The target was a DUF5519 family protein from Xanthomonadales.

Target sequence: MHALRDTLSRRLRELGVEERAWPGRDDGFASLHFRGKEFAHFHHWSEIDIRLGKDVIKRERLVRAAPSKVHPDRASGSPWFEIALNSTADVDEALRLVKLVVASMERKA

Starting antibody Fv, numbered sequentially along each chain: VH: EVQLVESGGGLVQPGGSLRLSCAASGFTFSYYVMSWVRQAPGKGPEWVANINKDGSTTHYVDSVKGRFTISRDNAKNSLYLQMNSLRAEDTAVYYCARLDPDYYLAAYWGQGTLVTVSS VL: DIQMTQSPSSLSASVGDRVTVTCRASEFIEVRVNWYQQKPGKAPKVLIYATEFEESGVPSRFSGSGSGTDFTLTISSLQPEDFATYYCQQVTKYPWTFGQGTKLEIK

The predicted pose of the binder on its target:
Amino acid sequence: MHALRDTLSRRLRELGVEERAWPGRDDGFASLHFRGKEFAHFHHWSEIDIRLGKDVIKRERLVRAAPSKVHPDRASGSPWFEIALNSTADVDEALRLVKLVVASMERKA
Amino acid sequence: EVQLVESGGGLVQPGGSLRLSCAASGFTFSYYVMSWVRQAPGKGPEWVANINKDGSTTHYVDSVKGRFTISRDNAKNSLYLQMNSLRAEDTAVYYCARLDPDYYLAAYWGQGTLVTVSS
Amino acid sequence: DIQMTQSPSSLSASVGDRVTVTCRASEFIEVRVNWYQQKPGKAPKVLIYATEFEESGVPSRFSGSGSGTDFTLTISSLQPEDFATYYCQQVTKYPWTFGQGTKLEIK
């Protein structure tokens, strides 16, 4: 069951985010695009990965709860930040971070 | 430090066989999709085969299907390519590569092992 | 199979120049293109993935763009260490395929 992912996907569509499948994958991967630009993806049925940039990760003082099973060796300087969707609080935080990226992408447009 | 070291290349006659090995270190091997990529002299790279984390799913370029077998031993941190019924067009440097699971990016490559198929 | 056709096949340029390499897919592949740099005697090194994302540690002078069938790698201010051959790769559909390469020579 992927109820939390489905909730997040619906909320992302309301922001104008387009979700695209990668044909032939069955691991839950789907890329996330805003105004034609990819900025995030689901890389698991219940995990979102957001390209925030290392400066935003540092400024927002984001801390990974545990290493992702998809990226167990991800370096601390990576521009990507994973959120496992285990609760509605995780969905809210993922949405908050996506709004930061979308707002930034809107200013640069 | 991520390291991938290929071995097992050499000179072989058409119709012969070779088994390539790739020793992996510096990362959790069983968490990554692995690939073989080859490069003939003076040519660009050619993707050869992929194997998923547990070895249950494989993909091959059509020209090697039925002749080559990709496999892995996660307990030994090793990737293999069994090459049978070798042809002159299989002559290349063979690279072992670790793939990013999200975008299939080959971010880490070994230094390669040369396979020469000649009479 | 999807063919990836690179142009130009070779290019000479001076330090400081803006250099553009293109890659055309034989069918629609959207944005699943990676770019690699290869120096003589070395394995390829990734620069760009998913058309436009720079790999960690890659200088900011490298950028990628494109969608559909037409993709571009740009070096905004060429440096002496950028002498290499550049390859695009599609990973949308098996078999995955590389372009034939663009050899960049520095004048």
């Amino acid at each position: 069951m992927h109820a939390l992912r489905d909730t997040l996907s619906r909320r992302l569509r309301e922001l104008g985010v387009e979700e695209r499948a990668w044909p032939g994958r069955d691991d839950g991967f789907a890329s996330l695009h805003f105004r034609g630009k990819e900025f995030a993806h689901f890389h698991h049925w219940s995990e979102i990965d957001i390209r925030l940039g290392k400066d935003v990760i540092k400024r927002e003082r984001l801390v990974r709860a545990a290493p992702s099973k998809v990226h167990p060796d991800r370096a601390s300087g990576s521009p990507w930040f994973e959120i496992a969707l285990n609760s509605t609080a995780d969905v809210d935080e993922a949405l908050r971070l996506v709004k930061l990226v979308v707002a930034s992408m809107e200013r640069k447009a | 430090e991520v390291q991938l070291v290929e071995s097992g290349g050499g000179l072989v006659q058409p119709g012969g066989s070779l088994r390539l090995s790739c020793a992996a270190s510096g990362f959790t091997f069983s968490y990554y999709v692995m690939s073989w990529v080859r490069q003939a002299p003076g040519k660009g790279p050619e993707w050869v085969a992929n194997i998923n984390k547990d070895g249950s799913t494989t993909h091959y370029v059509d020209s090697v299907k039925g002749r080559f077998t990709i496999s892995r031993d996660n307990a030994k941190n090793s990737l293999y390519l069994q090459m049978n019924s070798l042809r002159a067009e299989d002559t290349a440097v063979y690279y072992c590569a670790r793939l990013d699971p999200d975008y299939y990016l080959a971010a880490y490559w070994g230094q390669g092992t040369l396979v020469t198929v000649s009479s | 199979d999807i063919q990836m056709t690179q142009s130009p096949s070779s290019l000479s340029a001076s330090v400081g120049d803006r250099v553009t390499v293109t890659c055309r897919a034989s069918e629609f592949i959207e944005v699943r293109v990676n770019w690699y740099q290869q120096k003589p005697g070395k394995a390829p090194k990734v620069l760009i993935y998913a058309t436009e994302f720079e790999e960690s540690g890659v200088p900011s002078r490298f950028s990628g763009s494109g969608s559909g069938t037409d993709f571009t790698l740009t070096i905004s201010s060429l440096q002496p260490e950028d002498f290499a051959t550049y390859y695009c790769q599609q990973v949308t559909k098996y078999p995955w395929t590389f372009g034939q390469g663009t050899k960049l020579e520095i004048k």

All structures and effects on binding were predicted by computation, and none came from experiment.

## Design 1: L:Glu30 and L:Val31

The first design swapped L:Glu30 to Asp and L:Val31 to Thr (H: and L: mark the antibody's heavy and light chains; target residues have no prefix). It ranked better than the start. The shorter acid kept the salt bridge with Arg20, and threonine, like valine, only grazed Glu38, so the contacts did not explain the gain. Both swaps were carried forward.

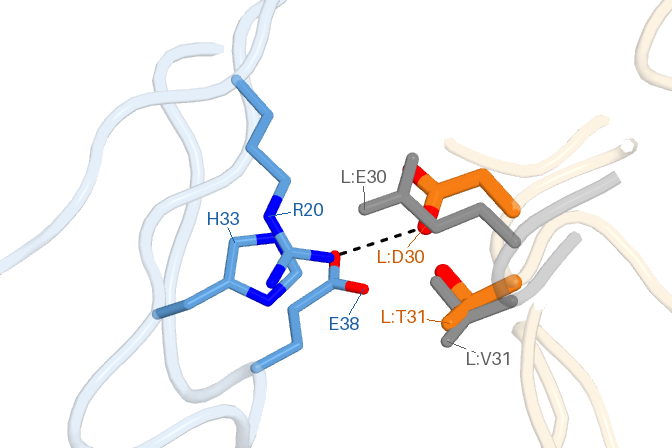
L:Glu30 to Asp and L:Val31 to Thr near Arg20, His33 and Glu38, with old side chains gray, new ones orange and target residues blue. Here and below, any dashes link polar atoms that lie close in one sampled model; the description keeps to bonds found in a majority of the models.

## Design 2: H:Tyr103, L:Arg32 and L:Phe53

Swapping H:Tyr103 to Asn, L:Arg32 to Asp and L:Phe53 to His made predicted affinity fall sharply. H:Tyr103 had lain against Phe29 and Trp80 and hydrogen-bonded to Glu38 and His41. L:Arg32 had contacted Trp22 and Ser31, and L:Phe53 had rested on Glu38, Arg51 and Trp80. The new complex could not be modelled reliably, but lost aromatic surface and an acid placed near Glu38 were plausible causes. The swaps were discarded.

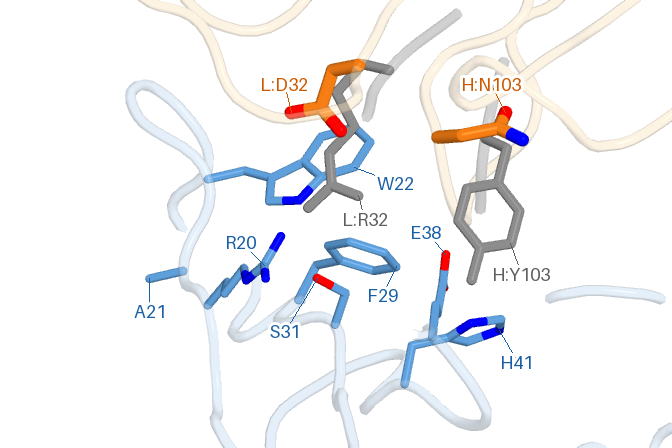
H:Tyr103 to Asn and L:Arg32 to Asp, with Trp22, Phe29, Ser31, Glu38 and His41.

## Design 3: H:Asp102 and L:Phe53

With H:Asp102 to Thr and L:Phe53 to Tyr, the design ranked far worse than the best design so far. The aspartate, in CDR-H3, had hydrogen-bonded to His41, His43 and His71 and formed a salt bridge with Arg74. Of these bonds, threonine kept only that to His71. L:Tyr53 still lay against Arg51 and Trp80, so the thinner histidine network seemed the likelier cause. Neither swap was kept.

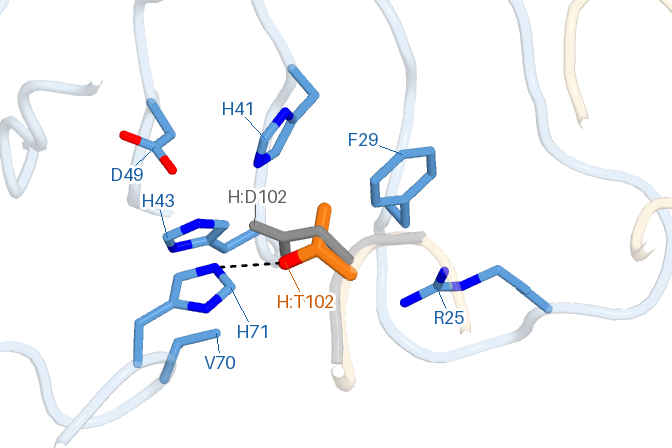
H:Asp102 to Thr among Arg25, Phe29, His41, His43 and His71.

## Design 4: H:Tyr31 and L:Tyr49

The design with H:Tyr31 to His and L:Tyr49 to Trp was expected to be a much weaker binder and was dropped. Histidine lost the contact with Pro72. At framework position L:49, tryptophan traded a hydrogen bond to Trp80 for packing against His41 and Trp80. The antibody shifted, perhaps to fit the larger ring, and H:Asp102 lost its contacts with Arg25 and Phe29.

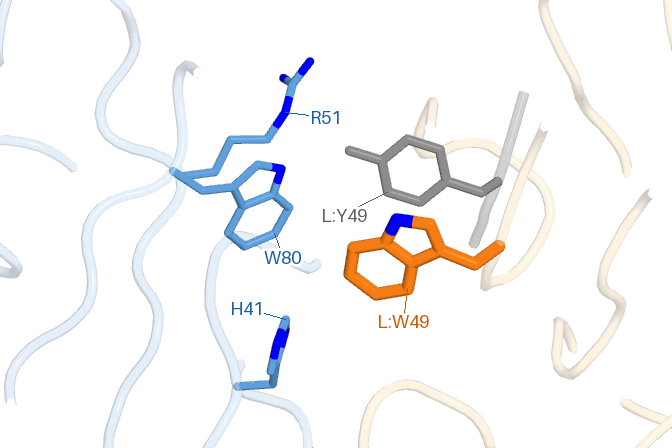
L:Tyr49 to Trp beside His41, Arg51 and Trp80.

## Design 5: L:Tyr49 and L:Phe53

L:Tyr49 to Asp together with L:Phe53 to His was far inferior by the score. Both original rings had contacted Trp80, whereas neither replacement held on to the target. The binding pose moved and H:Tyr103 also left Trp80, suggesting that this patch needed aromatic partners to hold the antibody in place. The pair was set aside.

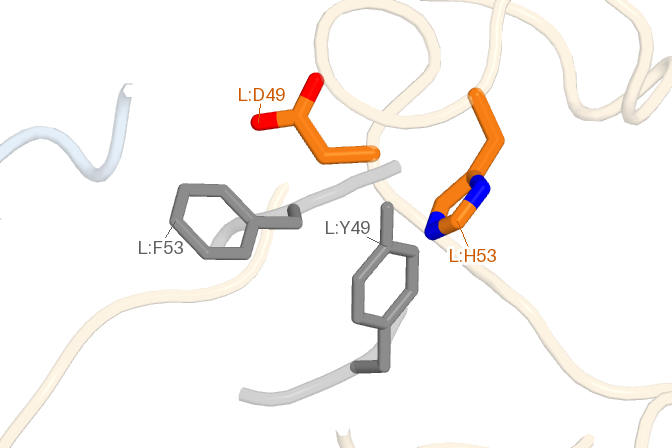
L:Phe53 to His and L:Tyr49 to Asp, with the old binder laid onto the new pose and no target residue near enough to draw.

## Design 6: L:Thr92

A single swap in CDR-L3, L:Thr92 to Tyr, raised predicted affinity. Threonine had only brushed Trp22 and Pro23. Tyrosine settled against Pro23, and its backbone hydrogen-bonded to Trp22. Aromatic rings pair well with the flat ring of proline, which probably contributed. This became the best design so far.

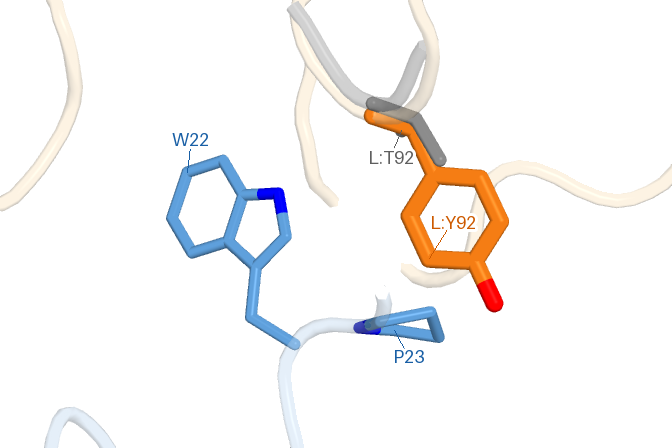
L:Thr92 to Tyr next to Trp22 and Pro23.

## Design 7: H:Tyr104

When H:Tyr104 to Gly was tried alone, the design ranked far worse. The tyrosine had packed against Trp22 and Arg25 and hydrogen-bonded to Arg25, and glycine made no lasting contact. Nearby, H:Asp102 lost interactions with Arg25, His43 and Arg74. The ring therefore appeared both to grip the target and to steady CDR-H3, and it was retained.

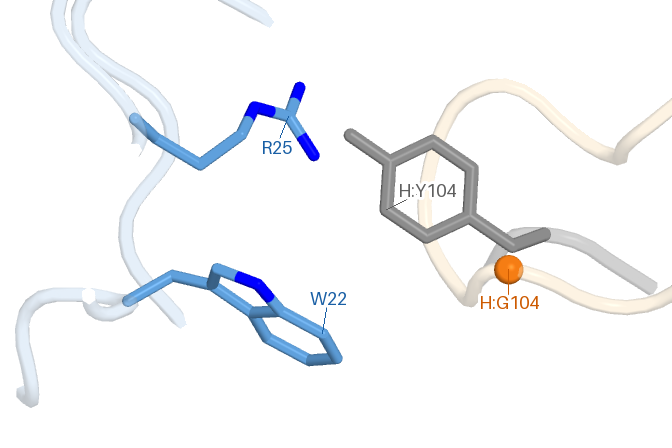
H:Tyr104 to Gly beside Trp22 and Arg25.

## Design 8: H:Tyr31, H:Asp100 and H:Asp102

Predicted affinity fell steeply with H:Tyr31 to Arg, H:Asp100 to Glu and H:Asp102 to Pro. H:Arg31 touched Pro72 but no longer Asp73, and H:Glu100 lost a marginal contact with His71. Proline, lacking a polar side chain, gave up the bonds to His41, His43 and Arg74. Its rigidity may also have distorted the loop, since H:Pro101 let go of Arg25 and His71. None of the swaps was adopted.

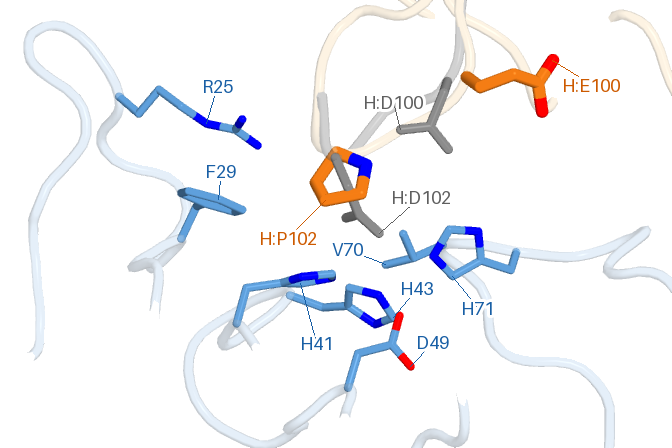
H:Asp102 to Pro and H:Asp100 to Glu near Arg25, His41, His43 and His71.

## Design 9: H:Tyr104 and L:Tyr92

Combining H:Tyr104 to Thr with L:Tyr92 to His gave a design far inferior by the score. Threonine scarcely reached Trp22 and Arg25, while histidine only skimmed Pro23 and lacked the backbone bond to Trp22. Both smaller side chains thus seemed to loosen the hold on the same target loop, and both tyrosines stayed.

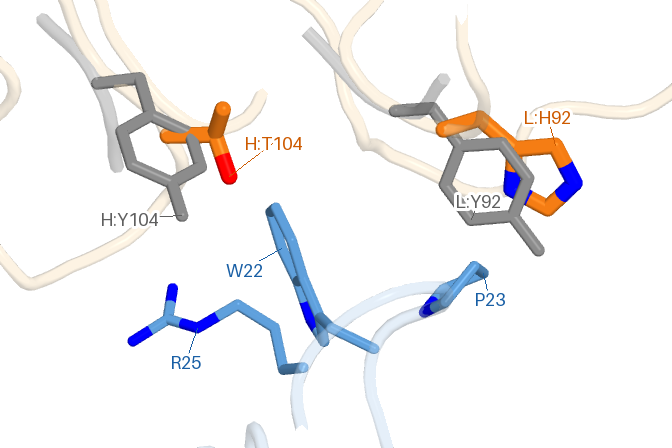
H:Tyr104 to Thr and L:Tyr92 to His along Trp22, Pro23 and Arg25.

## Design 10: H:Tyr31, L:Arg32 and L:Glu52

This design swapped H:Tyr31 to Ser, L:Arg32 to Met and L:Glu52 to Asp, and was expected to be a far weaker binder. H:Ser31 still touched Pro72, and L:Asp52 preserved the salt bridge with Lys37. Methionine kept arginine's packing on Trp22 but could supply neither its hydrogen bond to the target's Ser31 nor its salt bridge with Glu38. That polar loss was the most likely cause, and the design was dropped.

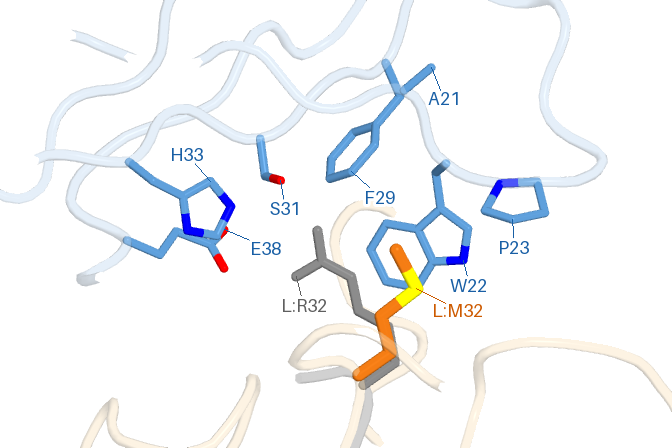
L:Arg32 to Met among the target's Trp22, Ser31, His33 and Glu38.

## Design 11: H:Tyr31, L:Glu55 and L:Lys93

H:Tyr31 to Ser, L:Glu55 to Asp and L:Lys93 to Ser left predicted affinity about unchanged. Neither light-chain position engaged the target before or after. H:Ser31 kept Pro72 and gave up Asp73, which instead hydrogen-bonded to the backbone of H:Thr28. A large ring at H:31 thus appeared dispensable, although these swaps were not carried forward.

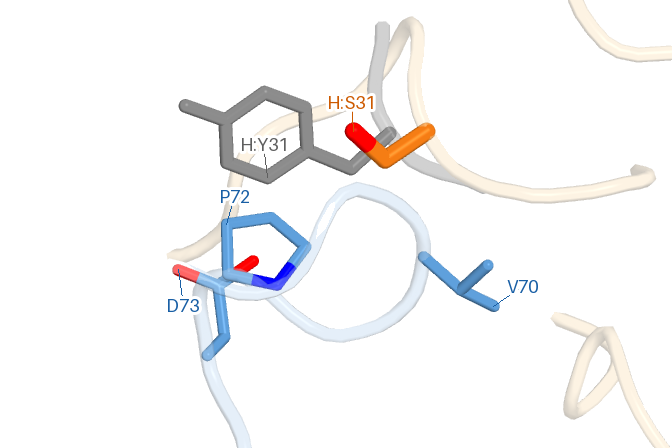
H:Tyr31 to Ser near Val70, Pro72 and Asp73.

## Design 12: H:Pro101, H:Tyr104 and L:Arg32

A design carrying H:Pro101 to Val, H:Tyr104 to Ile and L:Arg32 to Ile ranked far worse and was discarded. Valine kept the backbone bond to Arg25 but lost proline's packing on Val70 and His71. Both isoleucines touched Trp22, yet H:Ile104 no longer held Arg25, and L:Ile32 could not bond to the target's Ser31 or Glu38. Nonpolar contact with Trp22 was apparently not enough.

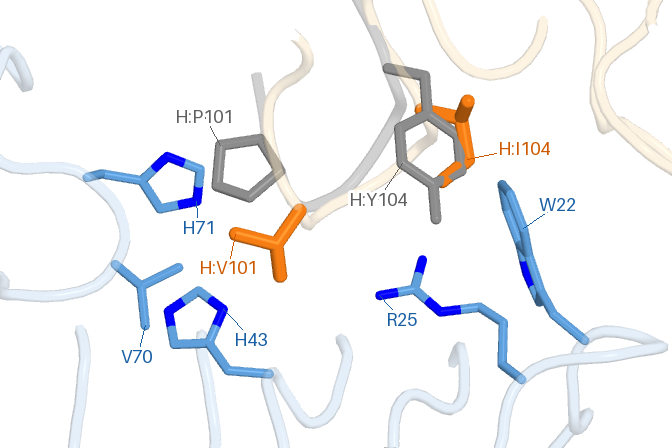
H:Pro101 to Val and H:Tyr104 to Ile, with Trp22, Arg25, Val70 and His71.

## Design 13: H:Tyr31, H:Asp102 and L:Tyr49

The swaps H:Tyr31 to Phe, H:Asp102 to Leu and L:Tyr49 to Phe brought a large fall in predicted affinity. H:Phe31 retained only Pro72. Leucine occupied the aspartate's site and also reached Val70, but formed no bonds to the histidines or Arg74. Without a hydroxyl, L:Phe49 lost the hydrogen bond to Trp80. Similar shape did not seem to make up for the missing polar groups, and nothing was kept.

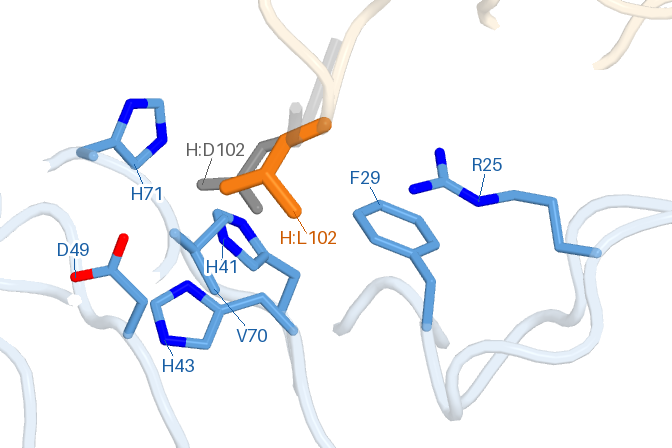
H:Asp102 to Leu among Phe29, His41, His43, Val70 and His71.

## Design 14: H:Tyr31, H:Leu105 and L:Glu52

With H:Tyr31 to Ser, H:Leu105 to Asn and L:Glu52 to Ser, the design was superior by the score. H:Ser31 stayed on Pro72, and H:Thr28 bonded to Asp73 through both backbone and side chain. Position H:105 had no stable target contact either way, and the salt bridges from L:Glu52 to Lys37 and from H:Asp102 to Arg74 disappeared. The contacts did not clearly explain the gain, and H:Ser31 had brought none in design 11, so no single swap could be credited. All three entered the best design so far.

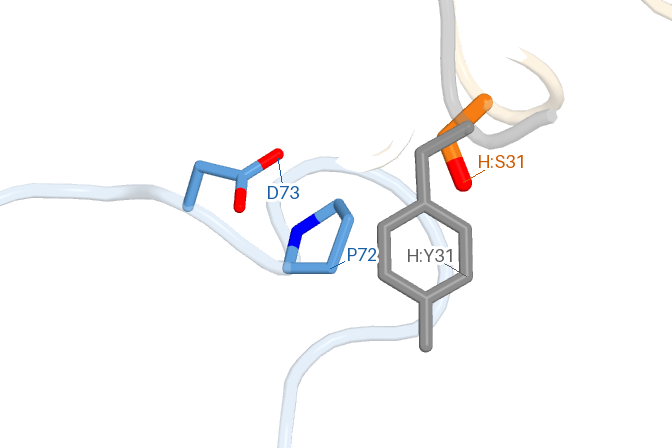
H:Tyr31 to Ser beside Pro72 and Asp73.

## Design 15: H:Tyr104

On its own, H:Tyr104 to Glu was expected to make a much weaker binder. Glutamate formed a salt bridge with Arg25 but lost the ring's packing against Arg25 and Trp22. L:Thr31 and L:Arg32 also lost their bonds to Glu38. A complementary charge seemed a poor substitute for aromatic surface here, and the tyrosine remained.

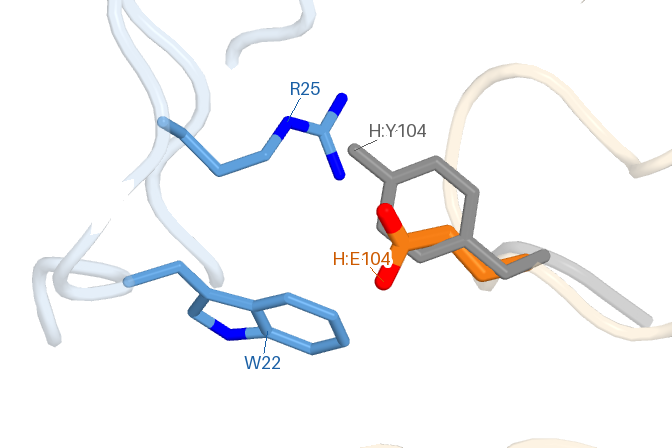
H:Tyr104 to Glu next to Trp22 and Arg25.

## Design 16: H:Asp102, H:Tyr103 and L:Val91

H:Asp102 to Glu, H:Tyr103 to Met and L:Val91 to Leu ranked worse and were not adopted. Glutamate kept the charge but lost the histidine hydrogen bonds, perhaps because it was too long. Methionine covered Phe29 and His41 but dropped Trp80 and the bonds to Glu38 and His41. Leucine kept its backbone bond to Trp22 without valine's packing. Any of these losses could have contributed.

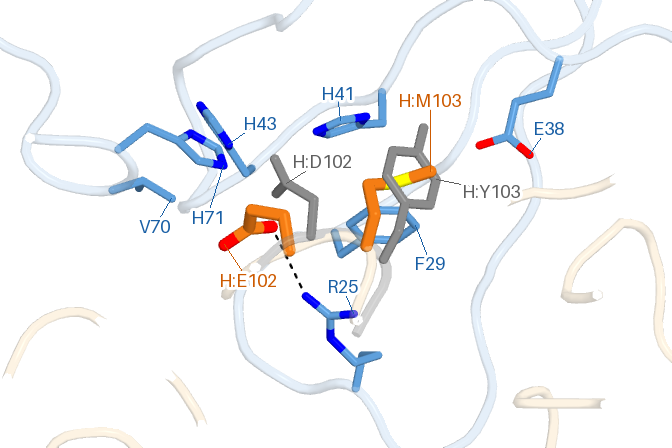
H:Asp102 to Glu and H:Tyr103 to Met near Phe29, Glu38, His41, His43 and His71.

## Design 17: H:Tyr32, H:Asp102 and L:Tyr92

The design with H:Tyr32 to Leu, H:Asp102 to Ser and L:Tyr92 to His was inferior by the score. Leucine lost the packing and hydrogen bond with Asp73, and serine bonded to His41 but not His43 or His71. L:His92 kept the contacts with Trp22 and Pro23 this time, which pointed toward the heavy-chain swaps. The design was set aside.

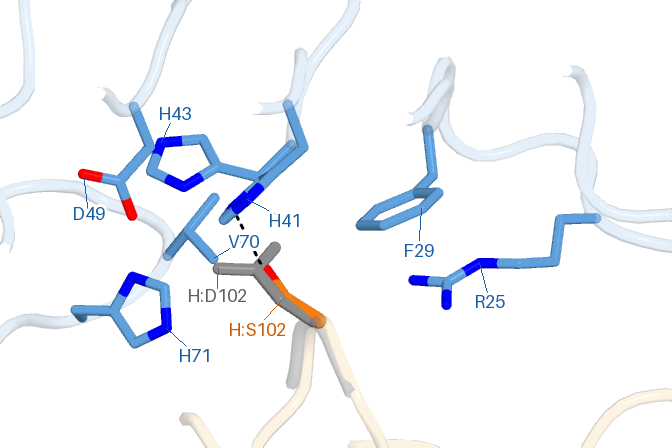
H:Asp102 to Ser among Arg25, Phe29, His41, His43 and His71.

## Final design

Design 14 was the best overall. It ranked far better than the start and had a confidently predicted interface. It carried L:Glu30 to Asp, L:Val31 to Thr, L:Thr92 to Tyr, H:Tyr31 to Ser, H:Leu105 to Asn and L:Glu52 to Ser.

Final sequence: VH: EVQLVESGGGLVQPGGSLRLSCAASGFTFSSYVMSWVRQAPGKGPEWVANINKDGSTTHYVDSVKGRFTISRDNAKNSLYLQMNSLRAEDTAVYYCARLDPDYYNAAYWGQGTLVTVSS VL: DIQMTQSPSSLSASVGDRVTVTCRASEFIDTRVNWYQQKPGKAPKVLIYATSFEESGVPSRFSGSGSGTDFTLTISSLQPEDFATYYCQQVYKYPWTFGQGTKLEIK

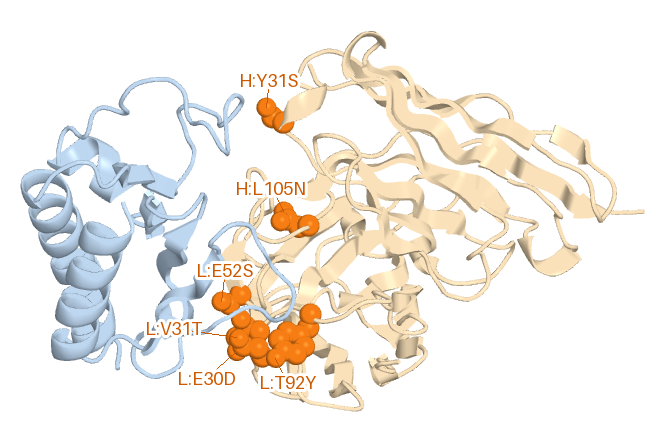
The final complex, with the target pale blue, the binder pale orange and side chains that differ from the start as orange spheres.

## What the predictions favored

The predictions favored an intact CDR-H3 core, with H:Pro101 against Val70 and His71, a short acid at H:102 among His41, His43 and His71 despite the nearby Asp49, and tyrosine at H:103 spanning Phe29, Glu38, His41 and Trp80. Single swaps gave the clearest evidence, supporting tyrosine at H:104 against Trp22 and Arg25 and at L:92 against Pro23. The other preferences were inferred from combined swaps and retained contacts.

Around this core, the models favored arginine at L:32 to cover Trp22 and pair with Glu38, tyrosine at L:49 to hydrogen-bond to Trp80, and phenylalanine at L:53 against Arg51 and Trp80. Acids at L:30 and L:54 met Arg20 and Arg51, and H:Thr28 and H:Tyr32 supplied hydrogen bonds to Asp73. Serine sufficed at H:31, and the salt bridge to Lys37 appeared expendable.

The changes to avoid were removing the central aromatic rings, even for a matching charge, altering the length or polarity of H:Asp102, and putting nonpolar side chains where the target offered hydrogen bonds or salt bridges.